# Side-chain replacements in a nanobody against a staphylococcal DUF1381 protein

The starting design is a 117-residue nanobody (VHH), modelled against a helical surface and neighbouring strands of a DUF1381 domain-containing protein from Staphylococcus.

Starting design: QLQLVESGGGLVQAGGSLRLSCTASGSTYGMGWFRQGPGKEREFVAVIAVDSDDTYYVDSVKGRFTISRDNAKNTLYLQMNSLKSEDTAVYYCAALRYRGGESEAYWGKGTRVTVSS

Target: MAKEVIGRNERVILVQVNTKTGDERALYKDDYGGGFQPTTNVAAATDFETKEKADKLAEMLNMLYSMTGNVFKAHSVSEVVERKFLDKELTDNVEKENETTERDTNS

Co-folded model of the target and the binder:
Amino acid sequence: MAKEVIGRNERVILVQVNTKTGDERALYKDDYGGGFQPTTNVAAATDFETKEKADKLAEMLNMLYSMTGNVFKAHSVSEVVERKFLDKELTDNVEKENETTERDTNS
Amino acid sequence: QLQLVESGGGLVQAGGSLRLSCTASGSTYGMGWFRQGPGKEREFVAVIAVDSDDTYYVDSVKGRFTISRDNAKNTLYLQMNSLKSEDTAVYYCAALRYRGGESEAYWGKGTRVTVSS
């Protein structure tokens, strides 16, 4: 389904945390080499669609991490992205209570 | 990219033995085996930490399966003895590679083990 740029979009991703440094990386499926790999490019992260699907992979990864070094942990993460025009005020009549602070005025 | 290639699966009678191999195309800091039986969820079988040679097994295989490595060949083994019909599954090799403060994870395509009763 084609998605428009403007609006609210939600997905579920995995984040690898290095528990010694605190560094965070999103995980993406590498179609060429297989497996799930770390990236700082969150946009490239695999969308698991649901917490249940993400948690299944996280459990497998965390078993491997915990048994081989206990430095990394994978977490399922909810991502919400909302985009709005800045050069126009687009008001959706009171159906979105949480838009009280993001108003622009243009000519 | 790290490639993992499993081999050694096949058909064996209950009580028999098989040895699975998994060759990695490069260095790893941890390797392990998972399996998925017919109609079942994938489950952990065994893991070995490369640096310490520490091993851990799921309870259902303790005393029957032995995980080991040949570091010179980048090859992981699973010696499976006293096989039971419930050990029938596709067995997957998994590996972790450390790179710049990050962990990459890789899976093989699997090797099928069938234990006939």

Numbering is sequential along each chain and follows no antibody scheme. Every structure and effect on binding described here comes from computation, with no experimental measurement.

Binder residues Phe34, Phe44, Val47, Tyr56, Leu96 and Trp107 cover a target helix rich in leucine and methionine, and binder Glu41 forms a salt bridge with target Lys56. The nanobody's third hypervariable loop, CDR3, reaches across to the strands, where its backbone hydrogen-bonds to target Gln16, Asn18, Phe36 and Gln37. This design serves as the first running best.

## 1. Glutamate 102 to arginine

For the glutamate 102 to arginine variant, predicted binding is far worse. The glutamate lies against target Pro38 and forms a salt bridge with target Arg25, whereas the variant cannot be placed reliably. Arginine would put like charges side by side, a likely reason for the loss.

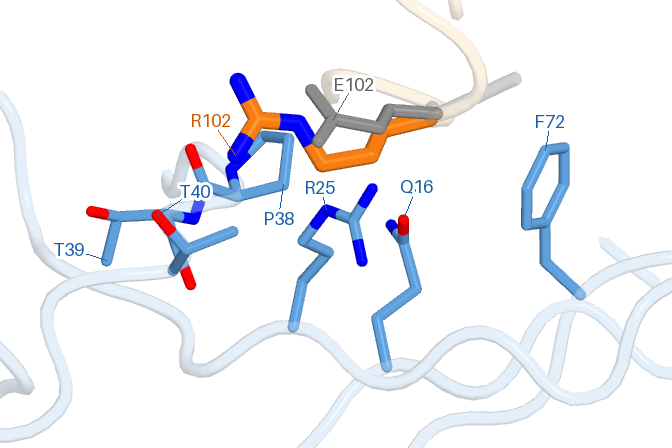
Glutamate 102 to arginine, overlaid on the earlier pose, with the old side chain gray, the new one orange and target residues, including Arg25 and Pro38, blue. The close-ups each come from a single predicted structure, whose polar contacts are dashed; the discussion ignores those that don't recur across predictions.

## 2. Tyrosine 56 to valine

With tyrosine 56 changed to valine, the binder is predicted to hold the target less tightly. The aromatic ring rests on target Met67, and without it the binding geometry is uncertain. Valine is hydrophobic too, but may be too short to reach the methionine.

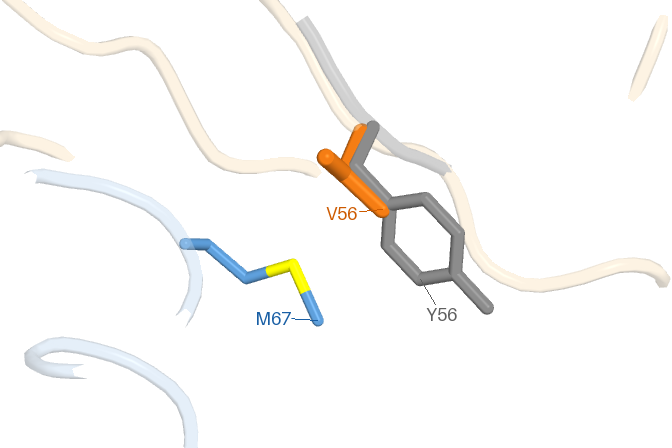
Tyrosine 56 to valine, overlaid on the earlier pose beside target Met67.

## 3. Positions 29, 53, 96 and 105

Changing tyrosine 29 to aspartate, aspartate 53 to glycine, leucine 96 to alanine and alanine 105 to glycine is a loss for predicted binding. Beforehand, binder Tyr29 meets target Thr68, binder Leu96 meets target Leu64 and Tyr65, and the binder's Ala105 backbone bonds to target Phe36 and Gln37; binder Asp53 has no stable partner. No dependable complex emerges afterward. Reduced packing and a looser backbone could both contribute, but their effects cannot be separated.

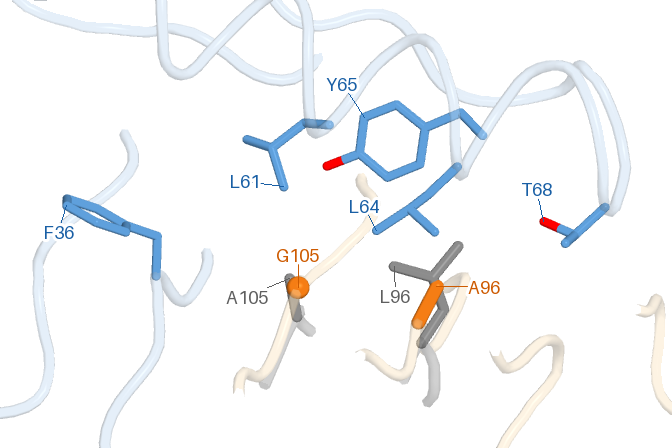
Leucine 96 to alanine and alanine 105 to glycine, overlaid on the earlier pose near target Phe36, Leu64 and Tyr65.

## 4. Tyrosine 106 to isoleucine

Tyrosine 106 to isoleucine is computed to be strongly unfavorable for binding. The tyrosine sits against target Gln37, and the variant's placement is unresolved. A flat ring may cover the glutamine in a way that a short, branched side chain cannot.

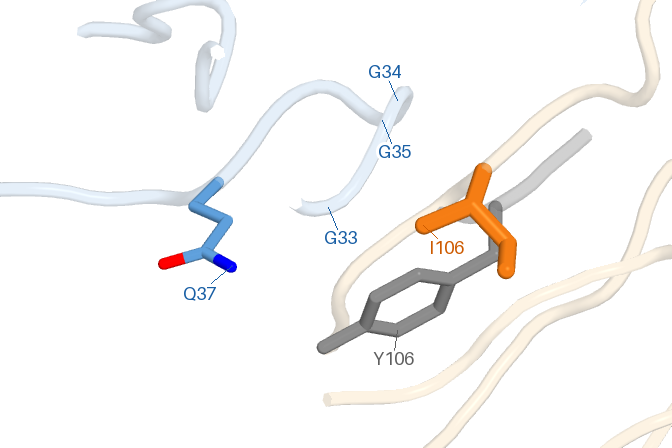
Tyrosine 106 to isoleucine, with target Gly33, Gly34, Gly35 and Gln37.

## 5. Glycine 101 to histidine

The expected effect of glycine 101 to histidine on affinity is highly beneficial. Both residues hydrogen-bond through their backbone to target Asn18, so the contacts alone do not explain the gain. Histidine allows fewer backbone conformations than glycine and may steady the loop in its bound shape. This variant becomes the running best, and His101 is carried forward.

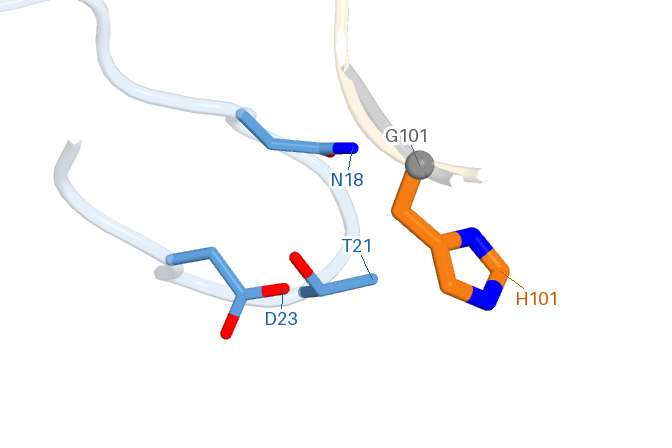
Glycine 101 to histidine, with target Asn18, Thr21 and Asp23.

## 6. Serine 103 to tyrosine

The serine 103 to tyrosine change severely hurts modelled binding. Serine tucks against target Phe72 while its backbone bonds to target Gln16. With tyrosine the model settles on no clear arrangement, suggesting that the large ring does not fit this space.

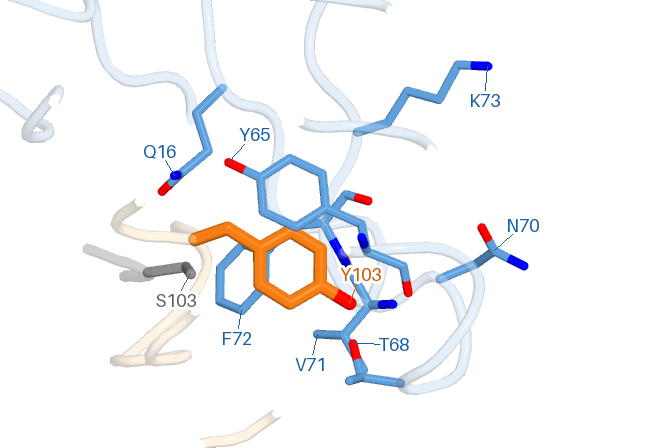
Serine 103 to tyrosine, overlaid on the earlier pose near target Gln16, Tyr65 and Phe72.

## 7. Threonine 55 to asparagine

For the threonine 55 to asparagine variant, predicted binding is about the same. Threonine only grazes target Met67, and asparagine makes no persistent contact, as fits an exchange of polar residues at the rim of the interface. The running best keeps Thr55.

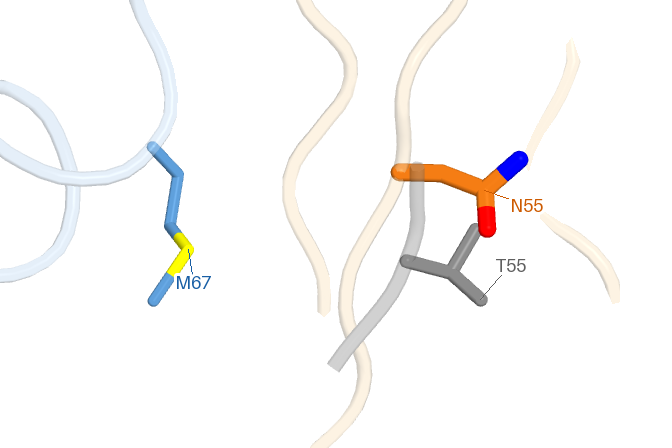
Threonine 55 to asparagine, with target Met67.

## 8. Tyrosine 29 to methionine

With tyrosine 29 changed to methionine, the binder is expected to bind much less tightly. In the running best the ring lies against target Thr68 and Phe72, whereas methionine merely brushes Thr68. A new hydrogen bond from binder Tyr98 to the backbone of target Thr68 does not make up the difference. The broad, rigid ring probably fills this site better than a flexible chain.

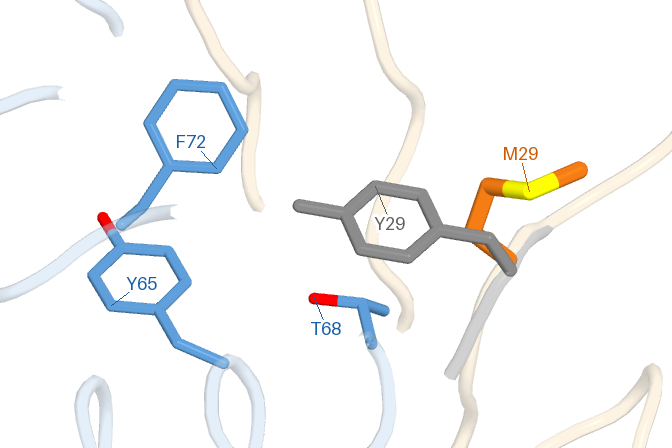
Tyrosine 29 to methionine, with target Tyr65, Thr68 and Phe72.

## 9. Leucine 96 to isoleucine

Leucine 96 to isoleucine is a large loss for computed binding. Both isomers contact target Leu64 and Tyr65, so the local contacts offer no explanation. Elsewhere, binder Tyr98 gains contact with target Thr68, binder Tyr56 leaves target Met67, and binder Gln1 loses a hydrogen bond to target Asp30. Branching closer to the backbone may shift how the nanobody sits on the helix.

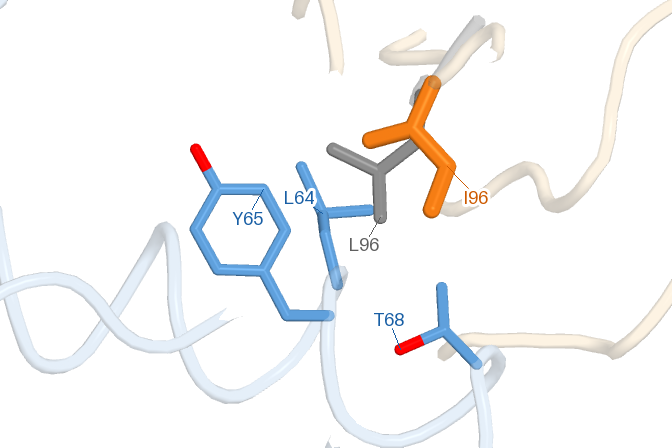
Leucine 96 to isoleucine, with target Leu64, Tyr65 and Thr68.

## 10. Serine 103 to lysine

Against this target, serine 103 to lysine is predicted to be very unfavorable. The variant has no trustworthy bound structure in which to trace serine's contacts with target Gln16 and Phe72. Lysine's length, and the cost of partly burying its charge, are plausible causes.

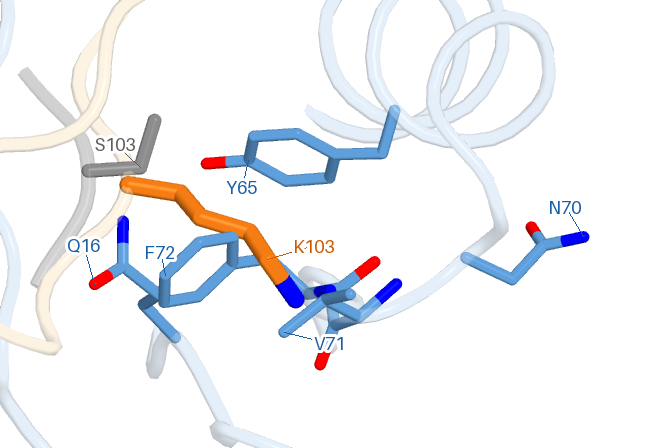
Serine 103 to lysine, overlaid on the earlier pose near target Gln16, Tyr65 and Phe72.

## 11. Positions 49, 51, 53 and 98

Together, alanine 49 to serine, aspartate 51 to serine, aspartate 53 to glycine and tyrosine 98 to arginine have a beneficial effect on predicted affinity. Binder Ala49 only skims target Met67 in the running best, whereas serine, with its added hydroxyl, hydrogen-bonds to that residue's backbone. Binder Arg98 preserves the contact with target Phe72, and binder His101 gains a hydrogen bond to target Asp23.

Binder positions 51 and 53 make no lasting contact before or after, although shedding negative charge may suit a target rich in acidic residues. No single replacement can be credited, and all four pass into the new running best.

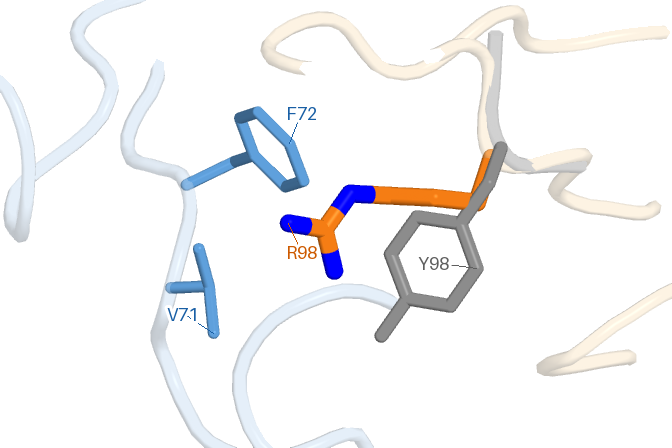
Tyrosine 98 to arginine, with target Val71 and Phe72.

## 12. Positions 29, 96, 103 and 105

Combining tyrosine 29 to aspartate, leucine 96 to alanine, serine 103 to glutamate and alanine 105 to asparagine greatly hurts predicted binding. The first two remove side chains that cover target Thr68, Leu64 and Tyr65. The others add polar bulk where the binder's backbone bonds to target Gln16, Phe36 and Gln37. The resulting complex is poorly defined, and any of the four could be responsible.

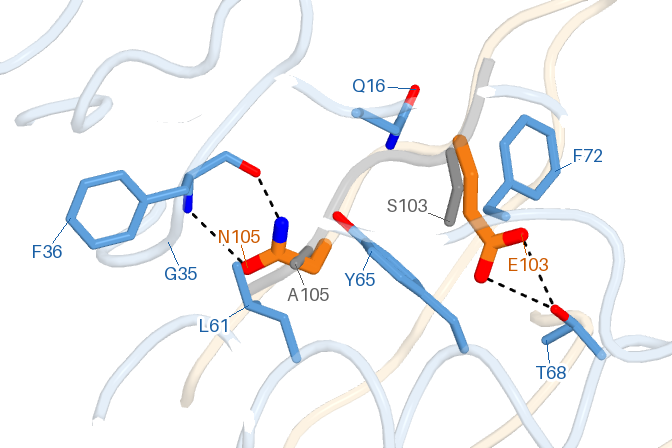
Serine 103 to glutamate and alanine 105 to asparagine, with target Gln16, Phe36, Tyr65 and Phe72.

## 13. Positions 47, 49, 105 and 106

For the variant with valine 47 to methionine, serine 49 to leucine, alanine 105 to serine and tyrosine 106 to leucine, modelled binding is far worse. Binder Met47 lacks valine's contact with target Met63, and binder Leu49 trades a hydrogen bond for packing against target Met67 and Thr68. Binder Leu106 makes only glancing contact with target Gly34, Gly35 and Gln37.

Binder Tyr56 also leaves target Met63, and binder Trp107 exchanges target Leu61 for Met60. An added hydrogen bond from binder Ser105 to the backbone of target Phe36 apparently cannot offset these scattered losses.

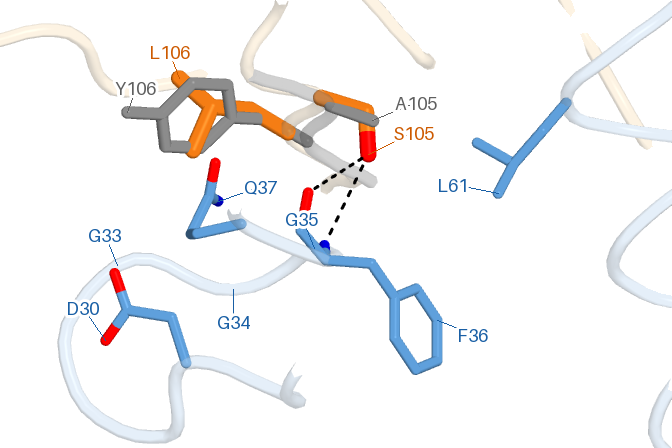
Alanine 105 to serine and tyrosine 106 to leucine, with target Gly34, Gly35, Phe36 and Gln37.

## 14. Arginine 99 to phenylalanine

With arginine 99 changed to phenylalanine, the binder is predicted to bind less tightly. Neither side chain consistently touches the target, so the contacts leave this unexplained. An indirect effect on loop shape or overall charge is possible.

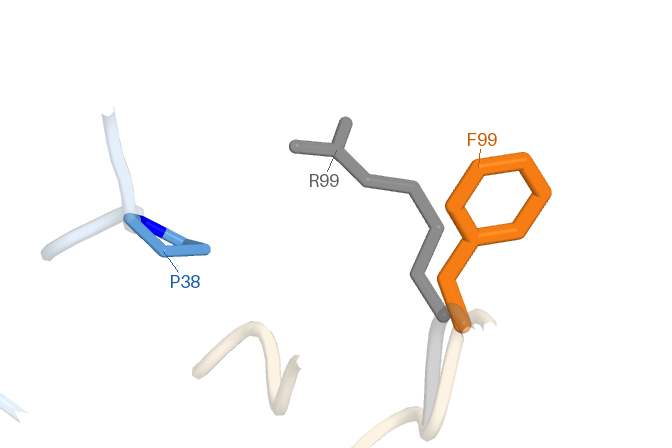
Arginine 99 to phenylalanine, with target Pro38.

## 15. Serine 103 to isoleucine

Serine 103 to isoleucine is a loss for expected binding. Isoleucine keeps the contacts with target Gln16 and Phe72 and also reaches target Tyr65. Binder Leu96 and Trp107 gain contact with target Met67 and Leu64, respectively, but binder Ser49 loses its hydrogen bond to the backbone of target Met67. The extra bulk may nudge the nanobody into a less suitable position despite the added packing.

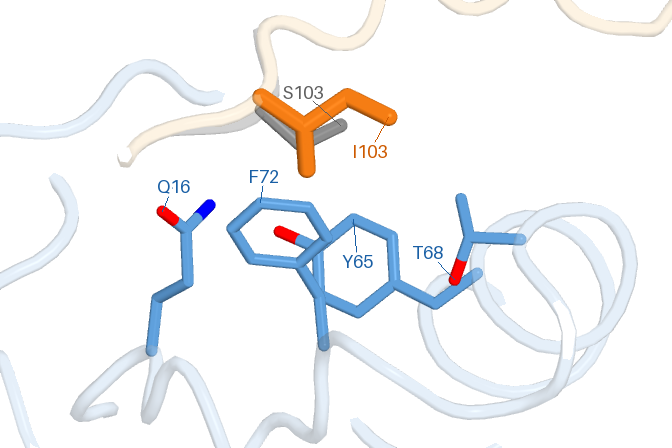
Serine 103 to isoleucine, with target Gln16, Tyr65, Thr68 and Phe72.

## 16. Positions 96, 98, 102 and 104

The combination of leucine 96 to tyrosine, arginine 98 to methionine, glutamate 102 to leucine and glutamate 104 to methionine is computed to be strongly unfavorable. The original residues contact target Leu64, Tyr65, Phe72, Arg25, Pro38 and Gln37, and the variant finds no convincing orientation. Leucine cannot form the salt bridge to target Arg25, and tyrosine may crowd the helix, though neither effect is isolated here.

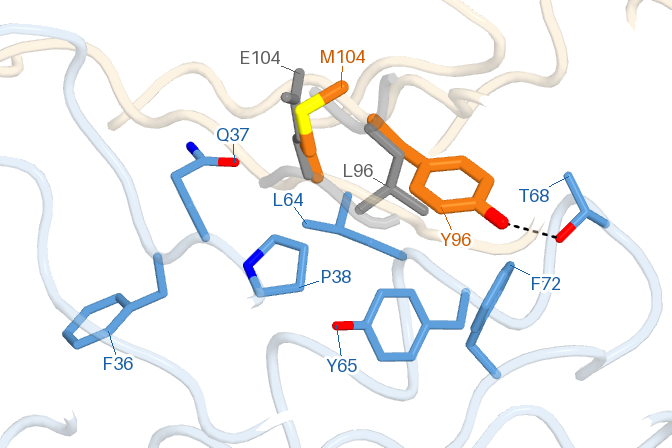
Leucine 96 to tyrosine and glutamate 104 to methionine, with target Gln37, Leu64 and Tyr65.

## 17. Positions 96, 101, 103 and 105

The joint effect of leucine 96 to alanine, histidine 101 to glycine, serine 103 to alanine and alanine 105 to glycine on predicted affinity is highly detrimental. The nanobody docks differently, and these positions lose their hydrogen bonds to the target's strands. Binder Ala96 now meets target Met67, binder Gly101 has no regular partner, and binder Ala103 and Gly105 only graze the area around target Ser66. Shrinking all four side chains probably leaves CDR3 too little shape to hold its place.

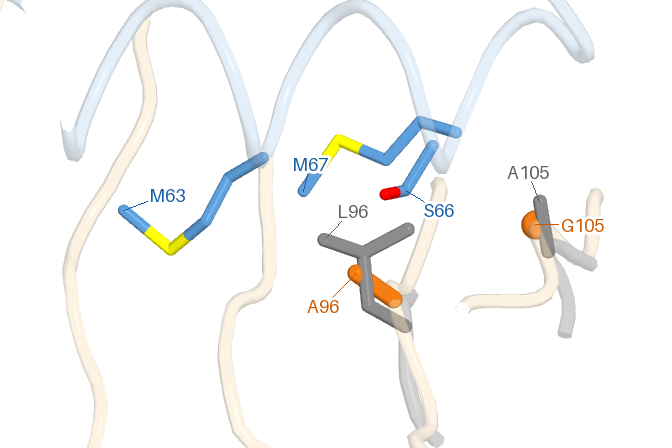
Leucine 96 to alanine and alanine 105 to glycine, with the old binder overlaid on the new pose near target Met63, Ser66 and Met67.

## 18. Serine 103 to arginine

The serine 103 to arginine change sharply hurts computed binding. Serine's fit against target Gln16 and Phe72 gives way to an uncertain placement of the binder. As with lysine, a long, charged side chain seems hard to accommodate.

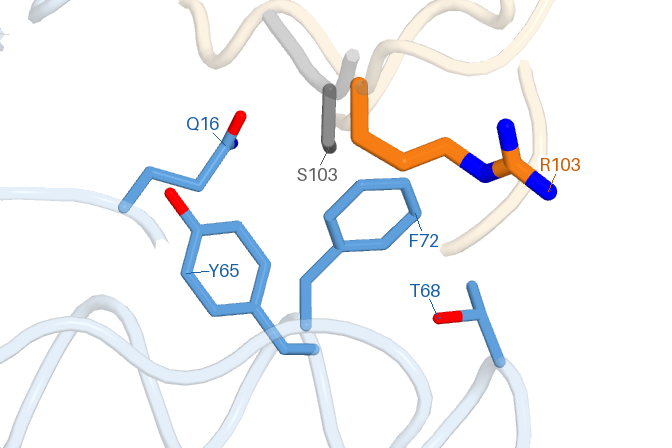
Serine 103 to arginine, with target Gln16, Tyr65, Thr68 and Phe72.

## 19. Serine 103 to asparagine

For the serine 103 to asparagine variant, predicted binding is far worse. Asparagine retains the contacts with target Gln16 and Phe72 and adds target Tyr65, while binder Trp107 gains target Leu64. These contacts do not account for the loss. Crowding a polar amide against aromatic rings without a hydrogen-bond partner may cost more than placing isoleucine there.

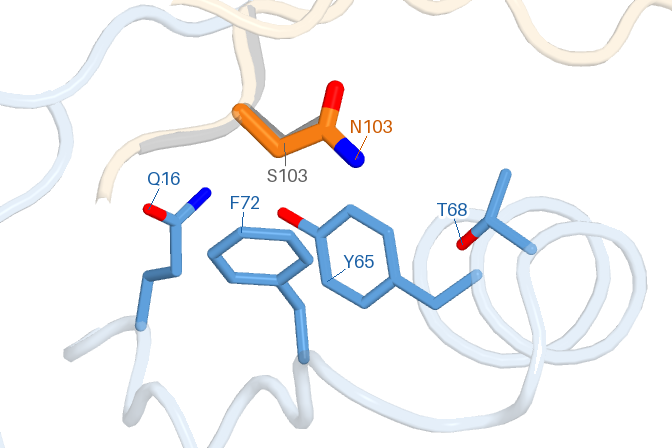
Serine 103 to asparagine, with target Gln16, Tyr65, Thr68 and Phe72.

## The best design and what the target favors

Variant 11 is the best overall, with a confidently modelled interface and far better predicted binding than the start. It carries His101 from variant 5, together with Ser49, Ser51, Gly53 and Arg98.

Final design: QLQLVESGGGLVQAGGSLRLSCTASGSTYGMGWFRQGPGKEREFVAVISVSSGDTYYVDSVKGRFTISRDNAKNTLYLQMNSLKSEDTAVYYCAALRRRGHESEAYWGKGTRVTVSS

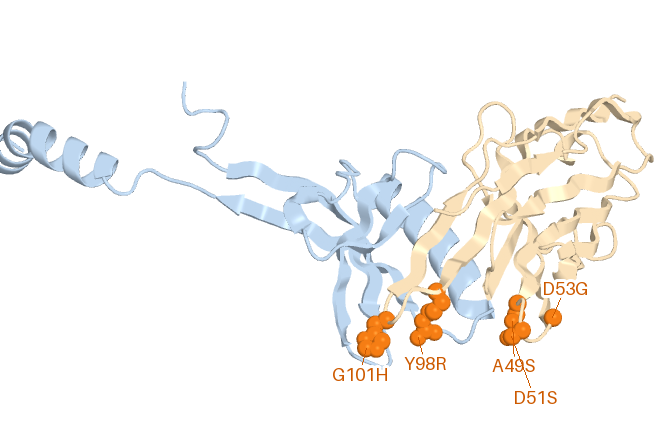
The final complex, with the target pale blue, the binder pale orange and side chains that differ from the start as orange spheres.

Along the target's helix and the adjoining loop, the predictions favor closely fitted hydrophobic and aromatic side chains: leucine at binder position 96, where even isoleucine fares much worse, and tyrosine at 29 and 56. Binder Phe34, Phe44, Val47 and Trp107 extend this surface beside the salt bridge from binder Glu41 to target Lys56, although none of these is varied alone. Binder Ser49, Ser51, Gly53 and Arg98 are supported only as a group.

Along the target's strands, the predictions favor a CDR3 that keeps its backbone hydrogen bonds at positions 101, 103 and 105. The preferred binder residues are histidine over glycine at 101, glutamate at 102 opposite target Arg25, a small serine at 103, and tyrosine at 106 against target Gln37. Alanine stays at 105, where alternatives appear only in combinations, and arginine is preferred to phenylalanine at 99.

The predictions argue against reversing the charge at binder position 102, enlarging the side chain at 103, trading the rings at 29, 56 or 106 for aliphatic chains, and trimming several CDR3 side chains at once.